The target is thymidylate kinase from the Straboviridae, a family of bacteriophages. Its site combines a loop with a neighboring helical surface, and the starting design, a 70-residue minibinder, meets it mainly through its first strand and its helix. All structures and outcomes here are computed predictions, untested by experiment.

Target sequence: MARLILVEGPDNAGKTTFINRIRNIVNVEQLNFPKKTASGRFTIESRNEVAIFETMLEFLPTDKLFVLDRGYISNIVYGELRAMTPEQKDQVQVYREDFSRLIKNHDVYVVALTRNEITGAFEDDLISLSDGGFNKVIKLFEEEYKRFNIPYGKMLEHDENNNVLVATDLAVKLIVDISEEAQRF

Starting binder: RRRRRSLRLVSAELEETEDGTRVILYFLFTGEDGTERRFVVEIFVSNDDDDDDVAEAVAAAALEAKAAAQ

Predicted starting complex, target first:
């Protein structure tokens, strides 16, 4: 039984910043999900990465806490975004089963992050080009969090001048929860 | 002393071929004195292998790395 912090969320949701903060405060070590050399991204058509990662978990010490930056829920979300054939859609359901197996077999604390949608009229074509895909990814993360009854929140907020701020109350709560988890031996 | 001795599979890289997947496994061994040694083991996973076959191949690679650490 491994002890995991799984940090999930769309791009620019504050995952890396949060991981760096907890690594400075608690004794946690980062894991890397297996990746293909050509893309570095998990593909819908291969299960080898999951099988290897599940086996990797069997070799971890049980008295240490590990953090994974993006993994199982991201696989579901980007699989849903990209699946076109019935076989690919079936594979997305297999990834949901994989996540269910992970949380059944291991001590998993999910840091589930979301963010504000990109909003804006035709001020910038780059914003318009990302709206259909990027905002859909945000919604897909939230739907998966709801499906699995995972509390989620926004790590990054915007002030009245549209400056990015870290949500201090959420960050403190998560750090306290993770610190308590790290001391449970 | 046996404190802090461990073998971990810390990452893997995959390269697909027509017949299967070449997998590079990166192990980290930490000795009792905190000394770290890295081991790289390459395995091949056939397209016909299921999840249990993959797990068995990784476990065999871990035993190989553990033997090399001693």
């Amino acid at each position: 039984m491994a002890r995991l912090i799984l940090v999930e969320g769309p791009d620019n949701a504050g995952k890396t910043t949060f991981i760096n903060r907890i690594r400075n405060i608690v004794n946690v070590e980062q894991l890397n999900f297996p990746k293909k050399t050509a893309s570095g991204r998990f593909t819908i058509e291969s299960r080898n990465e999951v099988a290897i990662f599940e086996t990797m978990l069997e070799f971890l010490p049980t008295d240490k806490l590990f953090v994974l930056d993006r993994g199982y829920i991201s696989n579901i979300v980007y699989g849903e975004l990209r699946a076109m054939t019935p076989e690919q859609k079936d594979q997305v359901q297999v990834y949901r089963e994989d996540f269910s197996r992970l949380i059944k077999n291991h001590d998993v604390y999910v840091v589930a992050l979301t963010r504000n949608e990109i909003t804006g009229a035709f001020e910038d074509d780059l914003i318009s080009l990302s709206d259909g895909g990027f905002n859909k990814v945000i919604k897909l993360f939230e739907e998966e969090y709801k499906r699995f009854n995972i509390p989620y929140g926004k790590m990054l907020e915007h002030d009245e001048n549209n400056n990015v701020l870290v949500a201090t109350d959420l960050a403190v709560k998560l750090i306290v929860d993770i610190s308590e988890e790290a001391q449970r031996f | 002393r046996r404190r802090r001795r461990s073998l971990r599979l810390v990452s893997a890289e995959l390269e697909e071929t027509e017949d299967g997947t070449r997998v590079i496994l990166y192990f980290l061994f930490t000795g009792e004195d905190g000394t770290e040694r890295r081991f790289v083991v390459e395995i091949f996973v056939s397209n016909d292998d299921d999840d249990d076959d993959v797990a068995e191949a990784v476990a065999a690679a871990a035993l190989e790395a553990k033997a090399a650490a001693q």

Substitutions are always in the binder. Each candidate is made from and compared with the reference, the best design so far.

## Candidate 1

What does p.Val58Gln do in the binder's helix? The modelled interaction gets much weaker. Val58 rests against target Thr55, whereas the glutamine version cannot be placed reliably. A longer, polar side chain probably suits this close contact poorly.

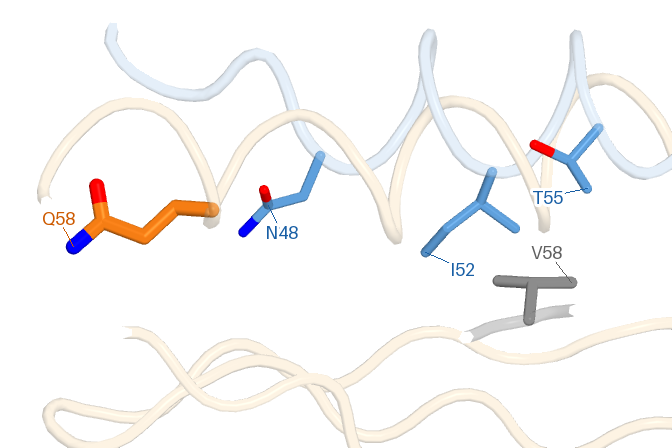
p.Val58Gln laid onto the earlier pose by target Ile52 and Thr55, with the old side chain gray, the new orange and target residues blue. Here and below, any dashes link polar atoms that lie close in one sampled model; the text goes by what most predictions agree on, which may be fewer bonds.

## Candidate 2

How does p.Ala62Asp, one turn along, fare? It brings a large predicted loss. Ala62 lies against target Phe59, and with aspartate no dependable pose emerges. Covering a carboxylate with an aromatic ring likely costs it favorable contact with water.

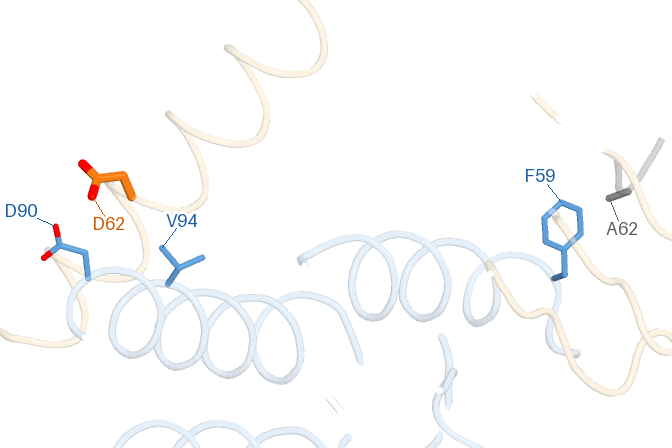
p.Ala62Asp laid onto the earlier pose, with target Phe59, Asp90 and Val94.

## Candidate 3

What follows from p.Ala12Phe/p.Glu13Trp/p.Glu16Asp in the first strand? The prediction is about level, so the reference stays.

The pose shifts. Ala12 touched target Pro34, while Phe12 reaches Leu31, Phe53, Met56 and Leu60. Position 13 moves from target Thr37 to Leu31 and Asn32. Position 16 trades a salt bridge with target Lys36 for a place beside like-charged Glu49, and backbone hydrogen bonds to Lys35 are lost. New hydrophobic contacts may offset these losses.

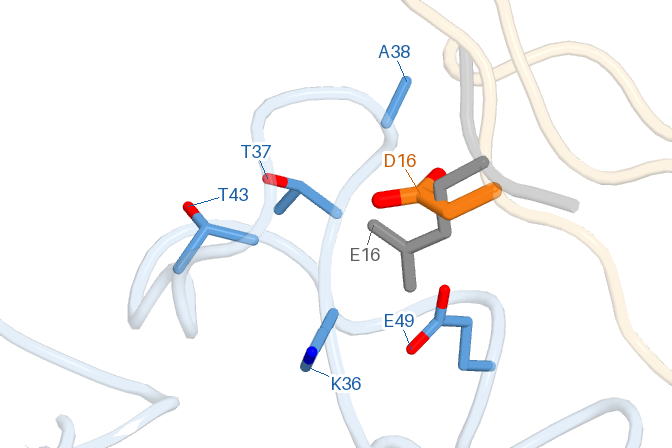
p.Glu16Asp, with the old binder laid onto the new pose, by target Lys36 and Glu49.

## Candidate 4

What is the effect of p.Leu14His/p.Glu15Lys/p.Val58Ile across strand and helix? The set is computed to be unfavorable, and its placement is uncertain. Leu14 nestles among target Pro34, Lys36, Asn48, Glu49 and Ile52, Glu15 only grazes Thr37, and Val58 meets Thr55. Leu14 has the most packing to lose, but the effects cannot be separated.

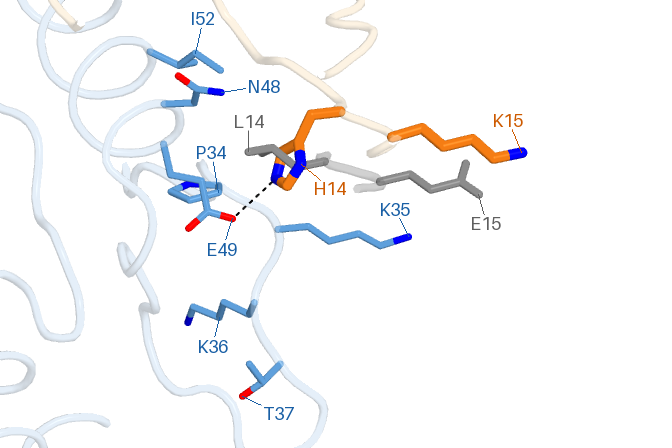
p.Leu14His/p.Glu15Lys near target Pro34, Lys36, Thr37 and Ile52.

## Candidate 5

What happens with p.Ala12Met in the first strand? It is predicted to diminish binding sharply, leaving no trustworthy pose. Ala12 touches target Pro34 while its backbone hydrogen-bonds to Lys35. A longer side chain may not fit with the strand held this close.

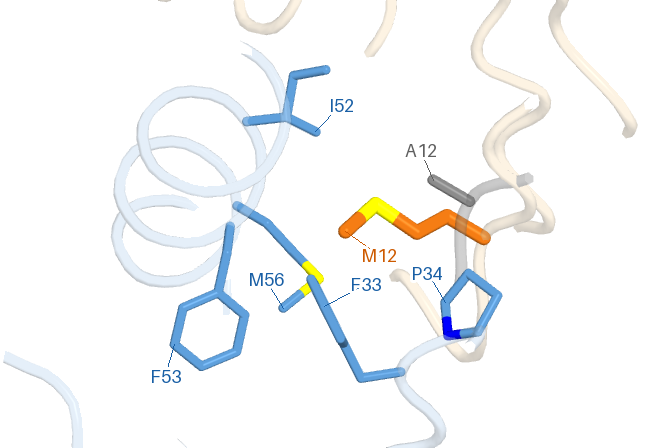
p.Ala12Met beside target Pro34, Phe53 and Met56.

## Candidate 6

Where does p.Ala12Gln/p.Val54Gln/p.Ala62Met land? It comes out far behind in the prediction. The original residues contact target Pro34, Ala51 and Phe59, respectively, and the candidate has no settled position. All three side chains grow and two turn polar, so no single cause can be assigned.

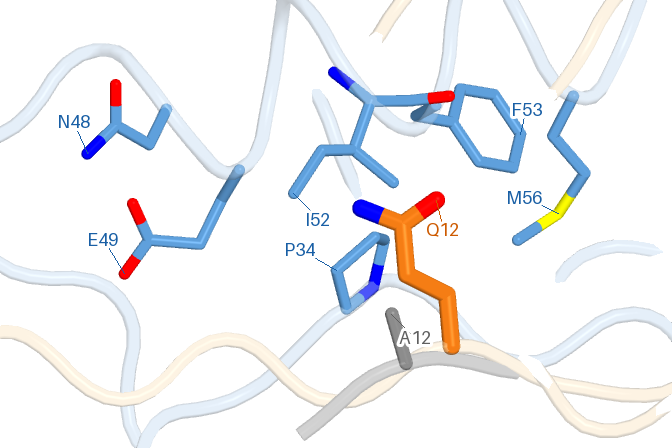
p.Ala12Gln laid onto the earlier pose, near target Pro34, Ile52 and Met56.

## Candidate 7

How does the helix respond to p.Val54Ala? The modelled interaction gets weaker, and the pose becomes doubtful. Val54 leans on target Ala51. Alanine favors helices but lacks valine's branches, so it may fall short of so small a partner.

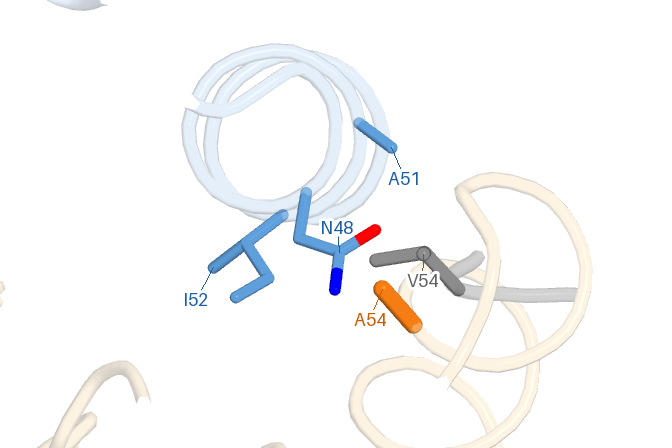
p.Val54Ala with target Asn48, Ala51 and Ile52.

## Candidate 8

What does p.Leu14Ala do in the first strand? The predicted loss is large, with no reliable placement. Alanine can still offer backbone hydrogen bonds to target Lys35 and Thr37, but cannot fill leucine's space between Pro34 and Ile52. That packing probably helps anchor the strand.

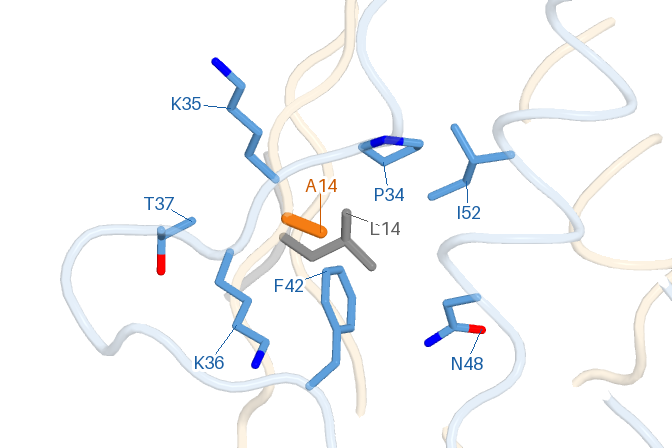
p.Leu14Ala among target Pro34, Lys36, Asn48 and Ile52.

## Candidate 9

How does p.Ala12Tyr compare? It falls behind in the prediction, without a convincing pose. As with methionine, extra bulk may crowd alanine's spot by target Pro34. The similar phenylalanine was tolerated, but alongside other substitutions and in a shifted pose.

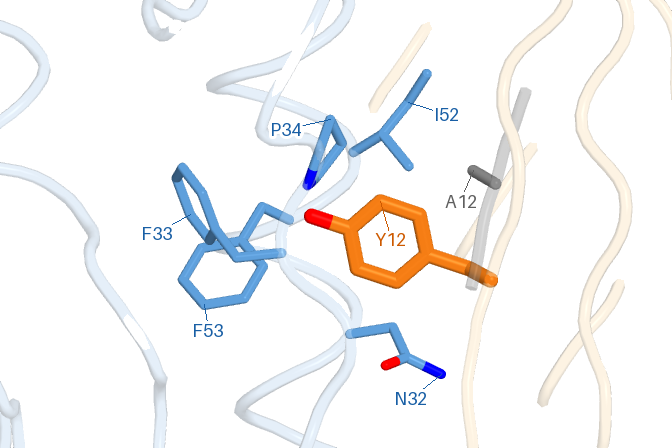
p.Ala12Tyr near target Phe33, Pro34 and Phe53.

## Candidate 10

What comes of p.Leu14Gln? It is computed to be unfavorable, and where the binder sits is unclear. Glutamine is near leucine's size, but its polar amide is probably a poor replacement against target Pro34 and Ile52.

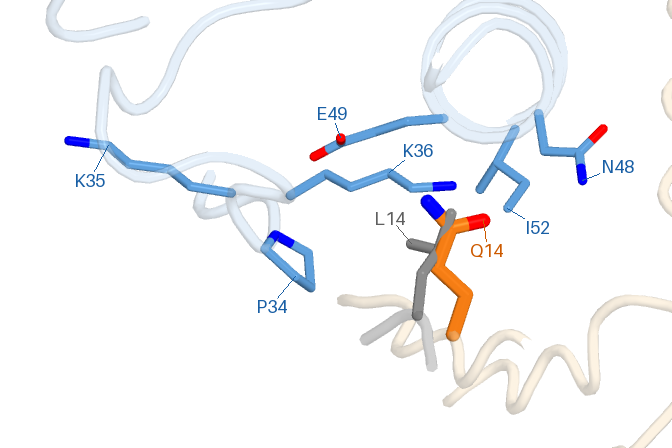
p.Leu14Gln among target Pro34, Glu49 and Ile52.

## Candidate 11

What does p.Ala59Gly change in the helix? It is predicted to diminish binding, and the pose is uncertain. Ala59 only brushes target Thr55 and Phe59, so lost contact explains little. Glycine's flexibility may instead loosen the helix.

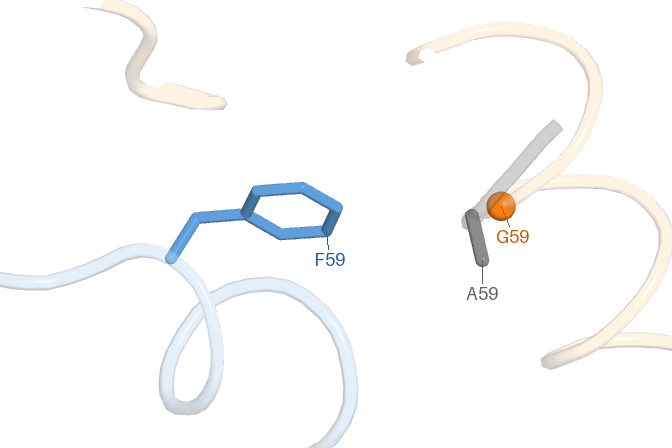
p.Ala59Gly opposite target Phe59.

## Candidate 12

How does the strand's charge reversal p.Glu13Lys play out? The modelled interaction gets far weaker, with no credible pose. Glu13 rests on target Thr37 and has no salt bridge to lose. Repulsion from target Lys35 or Lys36 is conceivable, but the contacts do not establish it.

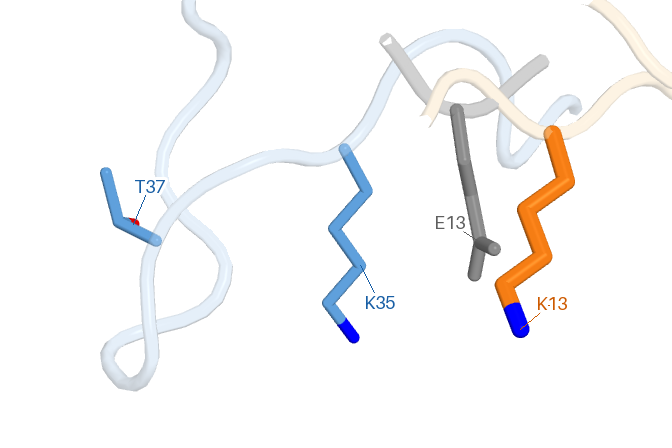
p.Glu13Lys by target Lys35 and Thr37.

## Candidate 13

What results from p.Arg8Trp, early in the first strand? It is predicted to boost binding and becomes the reference.

Arg8 formed a salt bridge with target Glu29 and touched Pro61. Trp8 gives up the charge pair but lies against Glu29, Leu60, Pro61, Lys64 and Phe66. Its broad ring likely suits these hydrophobic residues and the carbon stems of the charged ones. Binder Val10 also gains a backbone hydrogen bond to target Asn32, while binder Val58 and Ala59 settle against target Ile52 and Phe59, respectively.

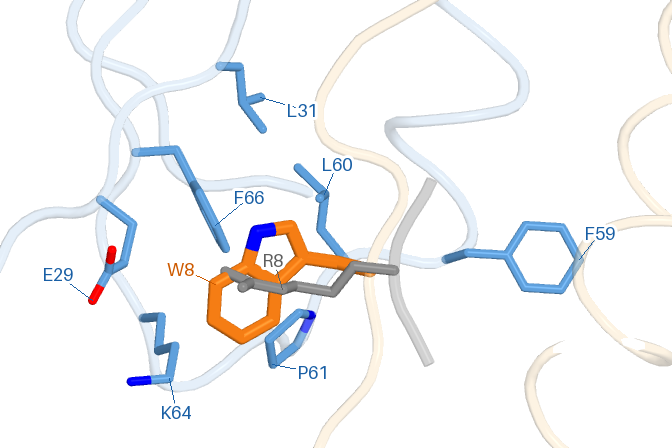
p.Arg8Trp with target Glu29, Leu60, Pro61, Lys64 and Phe66.

## Candidate 14

What does p.Phe39Ala/p.Ala55Arg/p.Ala62Tyr do to the design carrying Trp8? The result is a predicted gain, and all three carry forward.

Position 39, in the third strand, has no lasting target contact before or after. In the helix, Ala55 touched target Thr55, whereas Arg55 forms salt bridges with Glu54 and Glu58. Tyr62 keeps alanine's contact with target Phe59, now with a ring. Either could help, though neither is tested alone. Like charges also draw near: binder Arg55 to target Arg101, and binder Glu36 to target Glu29.

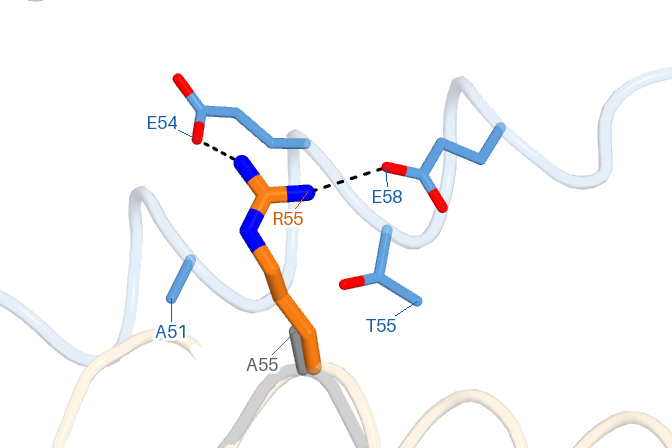
p.Ala55Arg facing target Glu54, Thr55 and Glu58.

## Candidate 15

How does p.Glu15Asp/p.Arg55Val/p.Ala59Gly measure up? It is computed to be strongly unfavorable. Position 15 still just skims target Thr37. Val55 touches target Thr55 but forfeits both salt bridges, and Gly59 nearly loses target Phe59. Binder Trp8 and Leu14 also lose target Leu60 and Ile52, respectively. Both helix changes plausibly contribute, and Gly59 has already shown a predicted cost alone.

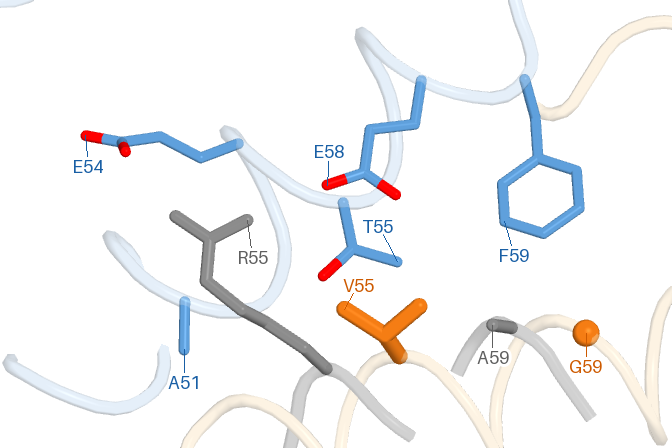
p.Arg55Val/p.Ala59Gly opposite target Glu54, Thr55, Glu58 and Phe59.

## Candidate 16

What does p.Leu14Trp bring? The modelled interaction gets much weaker. Tryptophan keeps target Pro34, Glu49 and Ile52 and adds Phe33, but loses Lys36, Asn48 and the backbone bonds to Lys35 and Thr37. Binder Thr21 loses its hydrogen bond to target Asn48. The ring seems too bulky to let the strand pair with the loop.

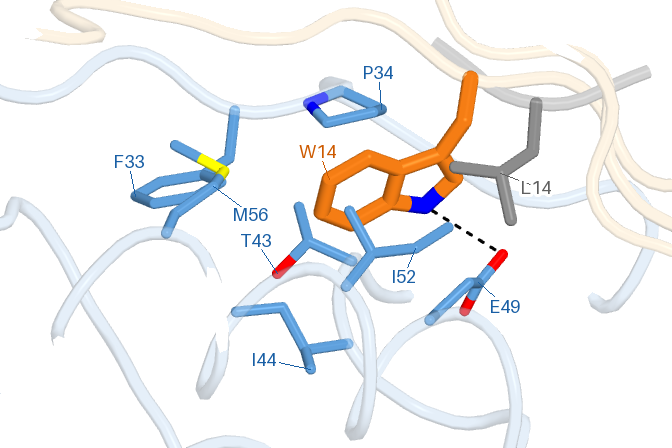
p.Leu14Trp among target Phe33, Pro34, Glu49 and Ile52.

## Candidate 17

Does p.Leu9Ile, in the first strand, make a difference? It comes out ahead in the prediction and joins the reference. Both side chains rest on target Met56, so the contacts do not explain the gain. Isoleucine's preference for strands may help.

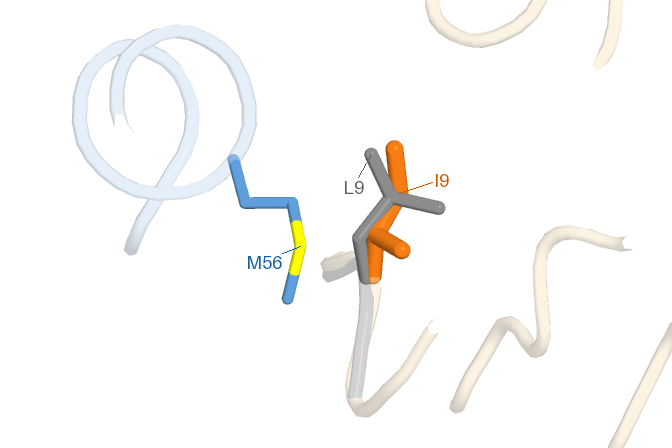
p.Leu9Ile against target Met56.

## Candidate 18

What does p.Ala59Thr do in the helix? Predicted binding is essentially unchanged, and Ala59 stays. Threonine touches target Phe59 as alanine does, suggesting room for a slightly larger residue. Binder Arg55 regains a salt bridge to target Glu58, absent from the current reference, without evident benefit.

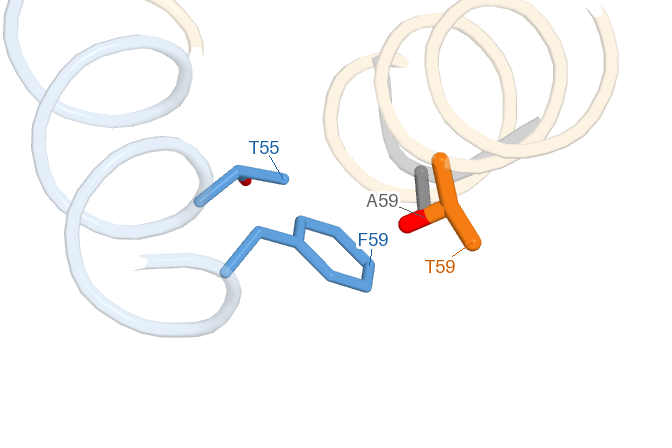
p.Ala59Thr by target Thr55 and Phe59.

## What the target wants

Candidate 17 is the best overall, carrying p.Arg8Trp/p.Leu9Ile/p.Phe39Ala/p.Ala55Arg/p.Ala62Tyr. It comes out far ahead of the start in the prediction, with a confidently modelled interface.

Final binder: RRRRRSLWIVSAELEETEDGTRVILYFLFTGEDGTERRAVVEIFVSNDDDDDDVREAVAAAYLEAKAAAQ

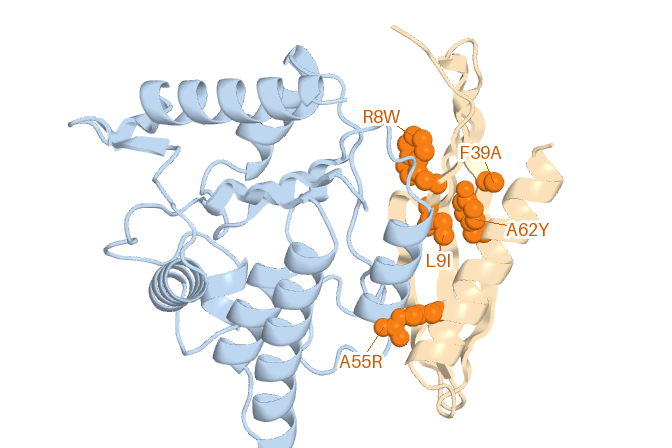
The final complex, with the target pale blue, the binder pale orange and side chains that differ from the start as orange spheres.

The predictions favor a strand whose backbone pairs with target Asn32, Lys35 and Thr37. Along it, they favor a broad aromatic ring at binder position 8 by target Leu60, Pro61 and Phe66, isoleucine at 9 against Met56, a small residue at 12, and leucine at 14 between Pro34 and Ile52.

In the binder's helix, they favor valines at 54 and 58, against target Ala51 and Thr55, and alanine or threonine at 59. Arginine at 55 by target Glu54 and tyrosine at 62 on target Phe59 are supported only as part of a combination.

The predictions argue against methionine or tyrosine at binder position 12, lysine at 13, smaller, polar or much bulkier residues at 14, alanine at 54, glutamine at 58, glycine at 59 and aspartate at 62.